# Mutating a nanobody against guanine nucleotide-binding protein-like 3 homolog

The target was guanine nucleotide-binding protein-like 3 homolog.

Target sequence: MILASGPMSDASVALKNAVRVESLDDPITPVEAILSRCDKRQIMLKYNIPDFDDTMEFLSLVSKNQGKVKKGGVPDREASARIVLQDWNGGKIKYFTHPPEL

Starting nanobody, numbered sequentially rather than by an antibody scheme: QVQLQESGGGLVQAGGSLRLSCAASGSILLILLAGWYRQAPGKQRELLASIFLGGATDYADSVKDRFTISRDNAKNTVYLQINSLKPEDTAVYYCNSLVVLRSNSVGDYWGQGTQVTVSS

All structures and binding outcomes here were computed, not measured.

## 1. F52K and A56S

Owing to the CDR2 mutations F52K and A56S, the predicted complex weakened. The binder's F52 had rested against target W88, N89, G91 and Y95. In a shifted pose, lysine kept W88 and Y95 and hydrogen-bonded to the target's I93 backbone, while S56 gave up contact with target G90. Perhaps one polar bond could not repay the lost packing. The starting design remained the incumbent.

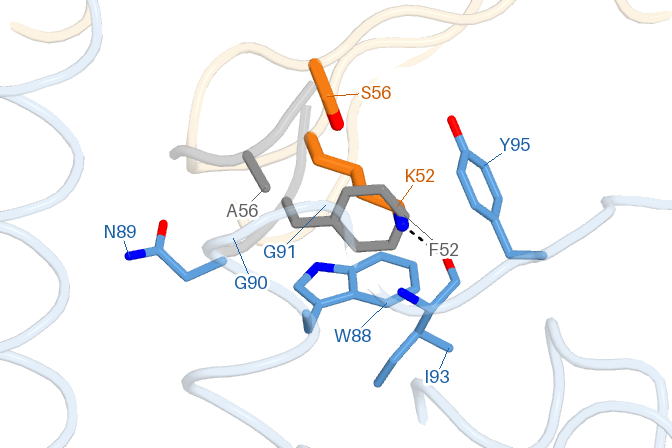
F52K and A56S near target W88, N89 and Y95, with old side chains gray, new ones orange and target residues blue. The close-ups each come from a single predicted structure, whose polar contacts are dashed; the text goes by what most predictions agree on, which may be fewer bonds.

## 2. L30K and L53F

L30K with L53F meant a probable large impairment in binding. In the incumbent, CDR1's L30 grazed target P30 and CDR2's L53 lay against target N89. The candidate had no reliable pose, so contacts could not show whether added charge or bulk was responsible.

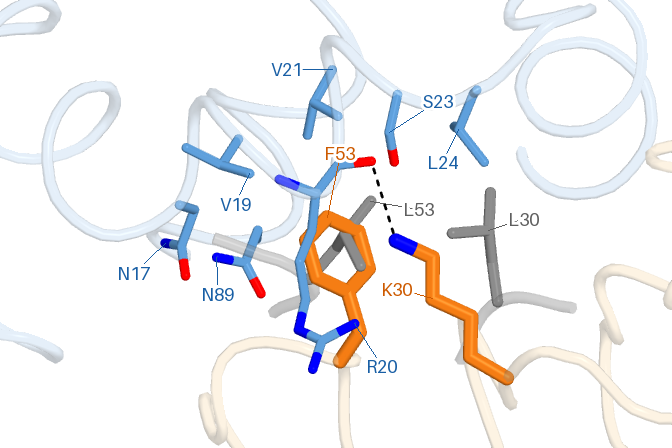
L30K and L53F near target R20, V21, L24 and N89.

## 3. L33G and D108Y

With L33G and D108Y, predicted affinity fell far below the incumbent's. Glycine removed the CDR1 side chain that met target W88 and Y95, and tyrosine removed the CDR3 charge that paired with target R37. Either loss could have mattered, but no dependable pose emerged.

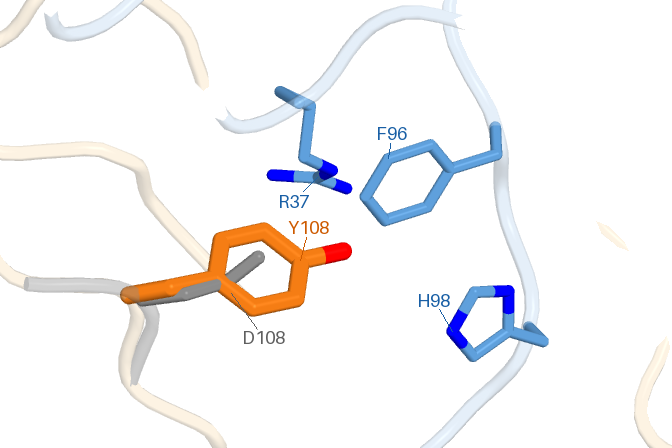
D108Y laid onto the earlier design's pose, near target R37, F96 and H98.

## 4. L32N and L53W

Judged against the incumbent, L32N with L53W conferred greatly diminished predicted binding. The binder's L32 had touched target P30 and made a backbone hydrogen bond to target W88. Polar asparagine may have suited those nonpolar rings poorly, or tryptophan may have crowded target N89; the pose was too uncertain to tell.

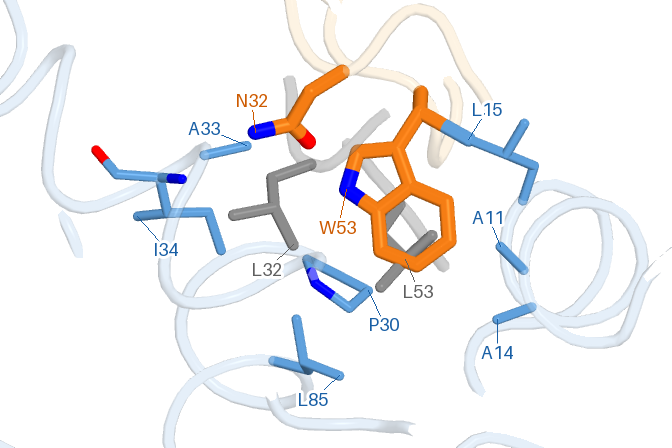
L32N and L53W near target L15, P30, I34 and L85.

## 5. L53F and D108E

Once L53F and D108E were introduced, the nanobody became a weaker binder in the model. E108 preserved the salt bridge to target R37, and F53 reached target V21 as well as N89. However, the pose moved, and binder L32 and S50 lost hydrogen bonds to target W88 and Y95, respectively. Those losses plausibly outweighed the extra packing.

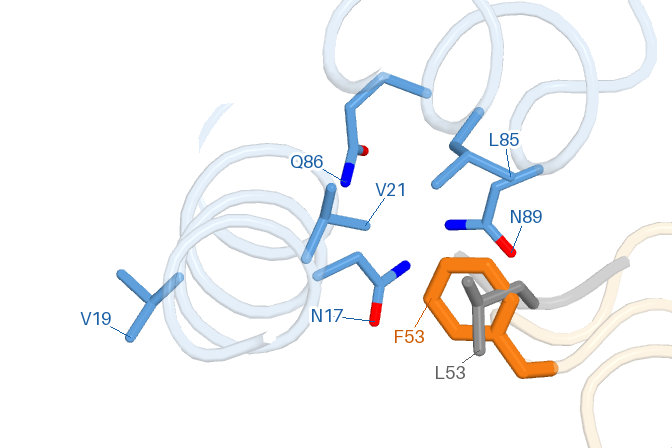
L53F near target N17, V21 and N89.

## 6. L32F and F52N

Once L32F and F52N were introduced, the predicted interaction weakened sharply. Both original residues had engaged target W88. One mutation enlarged a side chain beside target P30, while the other swapped a broad nonpolar ring for a small amide. Without a trustworthy pose, the cause stayed open.

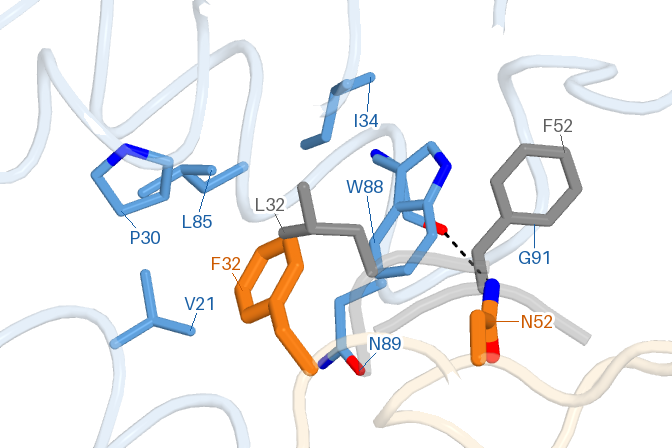
L32F and F52N near target P30, W88 and N89.

## 7. L32I and A56H

Owing to L32I and A56H, the modelled complex weakened. Isoleucine kept the greasy character beside target P30 but branched closer to the backbone, and histidine added bulk where alanine had met target G90. Shape may have mattered, though the candidate could not be placed with confidence.

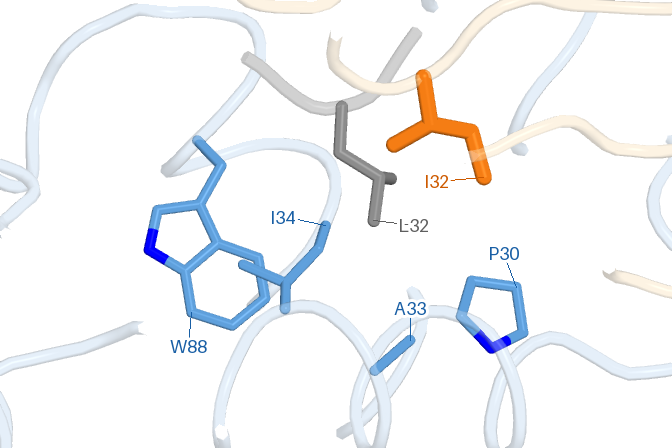
L32I near target P30, I34 and W88.

## 8. L30M and F52P

L30M with F52P meant a probable improvement in binding. Where leucine had only grazed target P30, methionine settled against target R20, V21 and L24 in a shifted pose. Its flexible, nonpolar chain plausibly suited that patch, including the arginine's hydrocarbon stem.

Proline kept contact with target W88 and Y95, releasing N89 and G91; its ring is a common partner for aromatic side chains. Binder L29 also reached target L24, and binder L53 reached target W88. Neither mutation could be credited alone, and both were carried forward in the new incumbent.

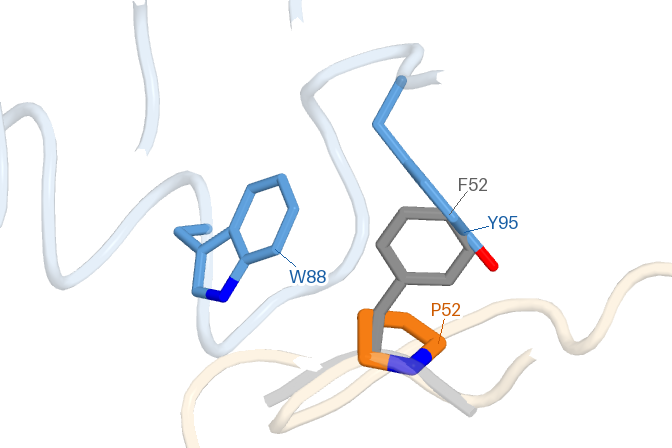
F52P beside target W88 and Y95, with the old binder laid onto the new pose.

## 9. L98W and V100R

With the CDR3 mutations L98W and V100R, predicted affinity dropped far below the new incumbent's. Leucine and valine had made compact nonpolar contacts with target A33 and P30, respectively. Larger replacements, one charged, may not have fitted against that helix, but no credible pose was available to check.

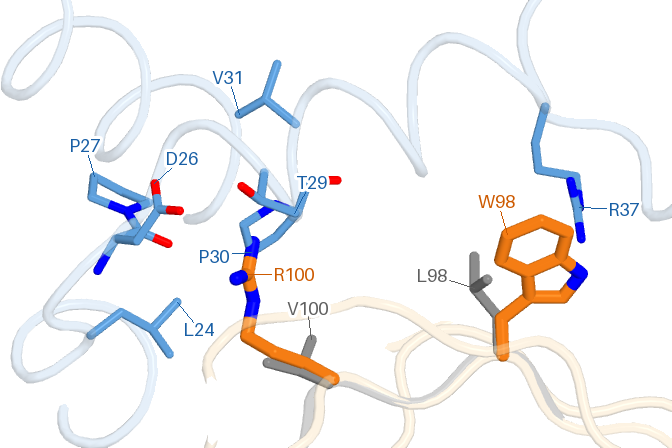
L98W and V100R laid onto the earlier design's pose, near target D26, P30 and R37.

## 10. L32W and G55Y

Judged against the incumbent, L32W with G55Y conferred much poorer predicted binding. W32 left target P30 for V19, L85, W88 and N89. Y55, replacing a barely engaged CDR2 glycine, hydrogen-bonded to the backbone of target W88 and G91. Yet the pose shifted, pulling binder L29 and M30 off target L24 and binder L53 off target W88. The large rings seemingly made their contacts at their neighbors' expense.

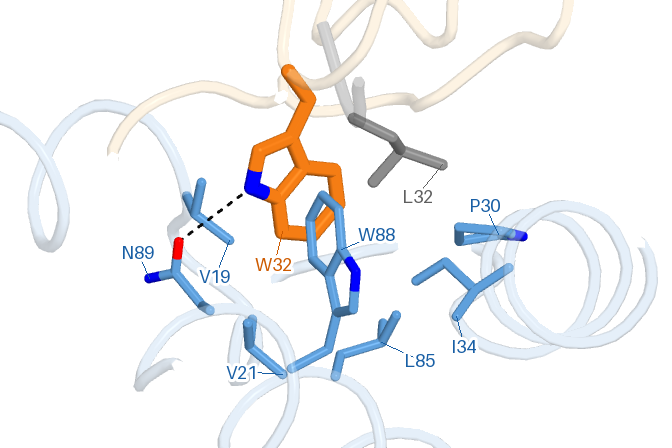
L32W near target V19, L85, W88 and N89.

## 11. L33M and D58Q

Once L33M and D58Q were introduced, the nanobody became a weaker predicted binder. M33 matched leucine's contacts with target R37, W88 and Y95. In CDR2, Q58 turned a glancing contact into packing and a hydrogen bond with the target's Y95 backbone. Meanwhile, binder S50 lost a hydrogen bond to that tyrosine and binder L29 left target L24, possibly an unfavorable trade.

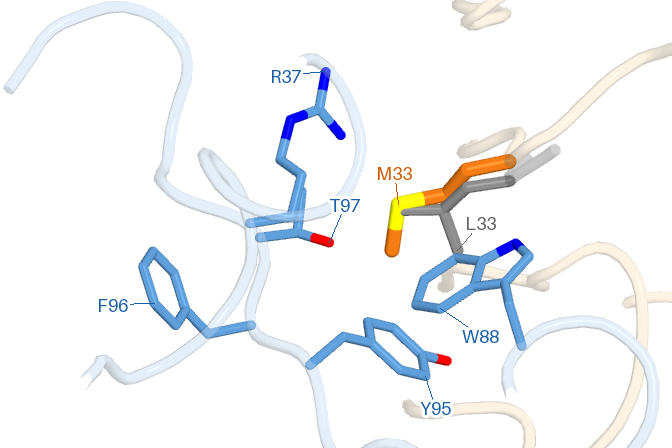
L33M near target R37, W88 and Y95.

## 12. L29F and G55N

Once L29F and G55N were introduced, the predicted interaction strengthened. F29 kept leucine's contact with target L24, leaned against target R20 and bonded to it through its own backbone, although binder M30 let go of L24. An aromatic face can sit well along arginine. N55 only brushed target D10, so the contacts pointed toward F29 without isolating it. This candidate became the incumbent, carrying both mutations forward.

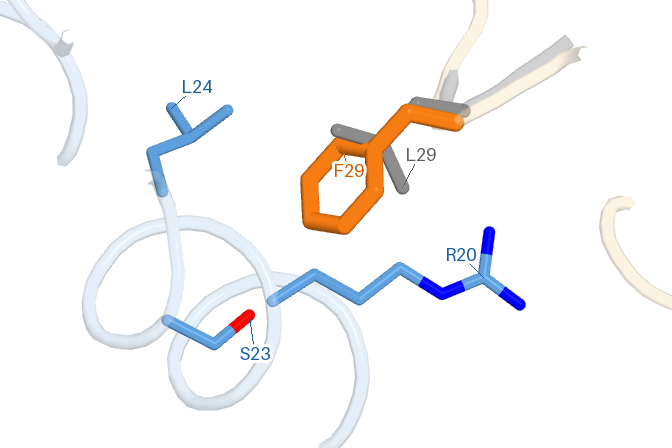
L29F near target R20, S23 and L24.

## 13. S50P and R102G

Owing to S50P and R102G, the predicted complex weakened. CDR2's S50 had held target Y95 through backbone and side-chain hydrogen bonds. Proline, lacking both an amide hydrogen and a hydroxyl, made no lasting contact. The pose moved, and binder A56 lost its bond to target Y95, as did binder L53 and N73 to target N17. Binder position 102 had no stable contact before or after, making S50P the likelier cause.

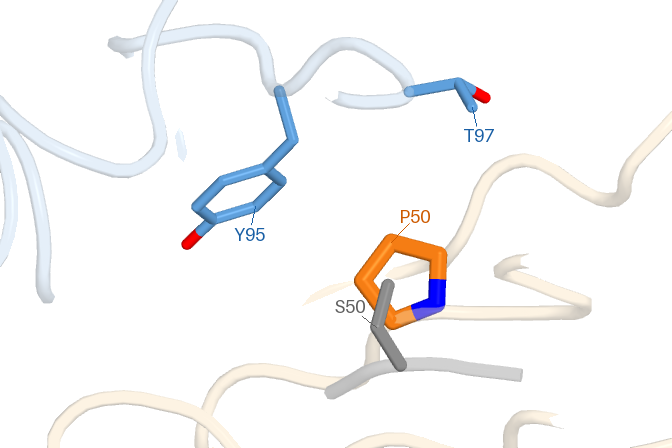
S50P near target Y95 and T97.

## 14. L53F and L98S

L53F with L98S meant a probable large impairment in binding. The binder's L53 had contacted target N17, W88 and N89; phenylalanine kept only N89 and added R20. S98 traded packing against target A33 and R37 for a hydrogen bond to R37. Every aromatic tried at binder position 53 had accompanied a decline, suggesting leucine fitted better, though each had a partner mutation.

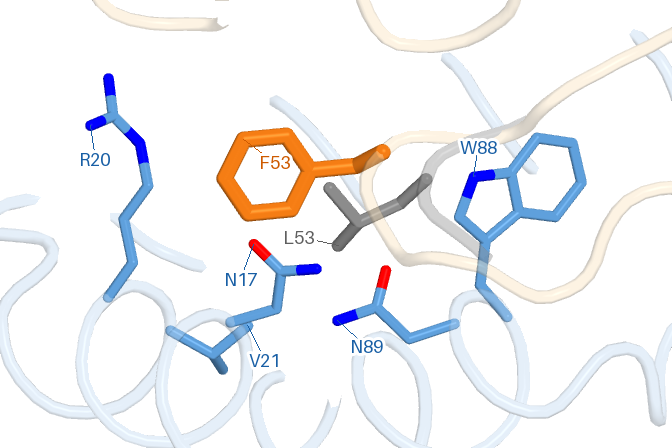
L53F near target N17, R20, W88 and N89.

## 15. S50T and N104L

With S50T and N104L, predicted affinity sank far below the incumbent's. T50 retained the side-chain hydrogen bond to target Y95 but not the backbone one, while CDR3's L104 still touched target D26, now without a polar group. The pose shifted, and binder F29 and M30 both left target R20. Even an added methyl may have been disruptive, although N104L could also have been responsible.

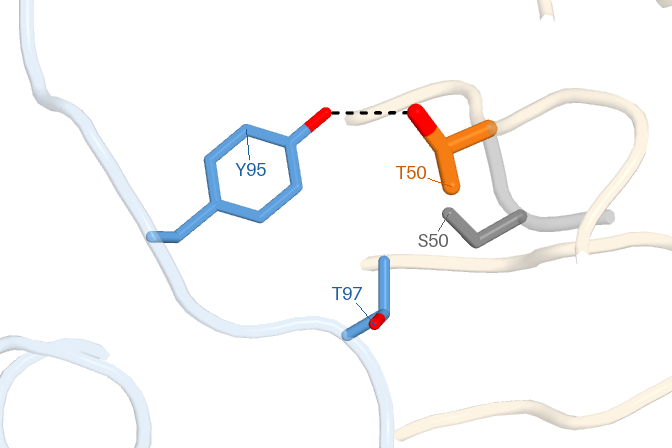
S50T near target Y95 and T97.

## 16. G54D and D58S

Judged against the incumbent, G54D with D58S conferred greatly diminished predicted binding. Unlike the lightly engaged glycine, D54 hydrogen-bonded to target N89, while binder position 58 still only skimmed target Y95. However, binder L53 lost target N17 and binder M30 lost target V21. Glycine may have permitted a CDR2 shape that aspartate disturbed.

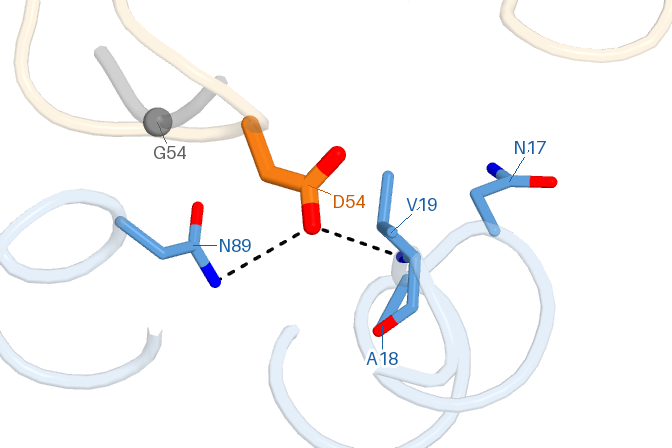
G54D near target N17, V19 and N89.

## 17. M30D and L33F

Once M30D and L33F were introduced, the nanobody became a far weaker predicted binder. Aspartate might have paired with target R20, but offered little to nonpolar V21. Phenylalanine added bulk where leucine had nestled among target R37, W88 and Y95. No reliable pose emerged to test either explanation.

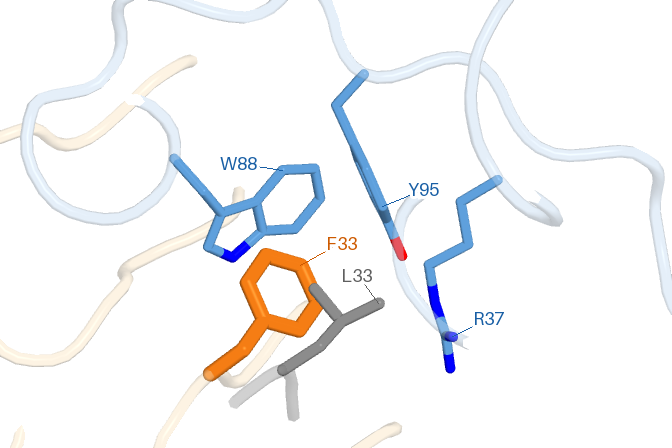
L33F near target R37, W88 and Y95.

## 18. M30F and T57Y

Once M30F and T57Y were introduced, the modelled interaction weakened greatly. F30 kept target R20 but exchanged V21 for L24, and neighboring binder F29 lost its hold on R20. In CDR2, Y57 lost threonine's faint contact with target Y95. Two adjacent rings may have competed for room that one ring and a methionine could share.

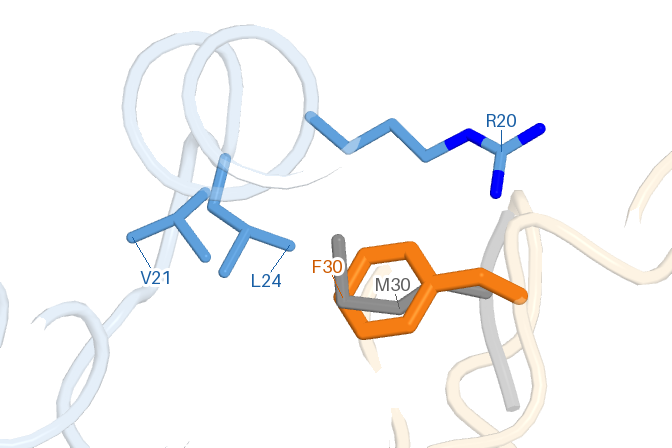
M30F near target R20, V21 and L24.

## 19. F29L and P52R

Owing to F29L and P52R, the predicted complex weakened greatly. The restored L29 lost target R20 and scarcely reached L24. R52 kept target W88 and Y95 and added hydrogen bonds to the backbone of target W88 and I93, but the pose shifted and binder L47, L53 and A56 each lost a contact. As with lysine earlier, a long cationic chain may have fitted poorly here, though the reversion confounded that reading.

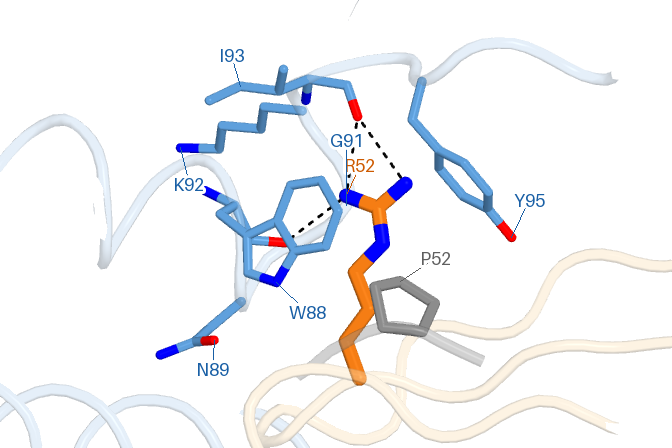
P52R near target W88, I93 and Y95.

## What the target wants from a binder

The best design was candidate 12, carrying L29F, L30M, F52P and G55N. Its predicted binding was far better than the starting design's, and its modelled interface was moderately confident.

Final sequence: QVQLQESGGGLVQAGGSLRLSCAASGSIFMILLAGWYRQAPGKQRELLASIPLGNATDYADSVKDRFTISRDNAKNTVYLQINSLKPEDTAVYYCNSLVVLRSNSVGDYWGQGTQVTVSS

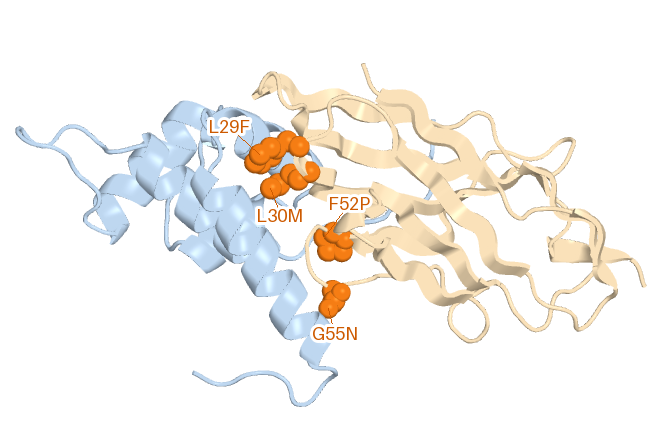
The final complex, with the target pale blue, the binder pale orange and side chains that differ from the start as orange spheres.

The predictions favored surrounding target W88 and Y95 with modest nonpolar side chains: binder L32, L33, P52 and L53. Hydrogen bonds completed the fit, from binder S50 and the A56 backbone to target Y95, and from the binder's L53 backbone and N73 to target N17.

On the target's R20, V21 and L24 patch, they favored an aromatic at binder position 29 beside a flexible methionine at 30. Along the target helix from T29 to R37, the favored design kept compact hydrophobic L98, V100 and V106, with acidic D108 paired to target R37.

The predictions disfavored aromatics at binder positions 30, 32, 33 and 53, charges at 30 and 52, and replacing S50 or G54. Because mutations always came in pairs, these single-position preferences remain inferences. Most broadly, the predictions favored preserving the existing contact network over adding hydrogen bonds or bulk that displaced it.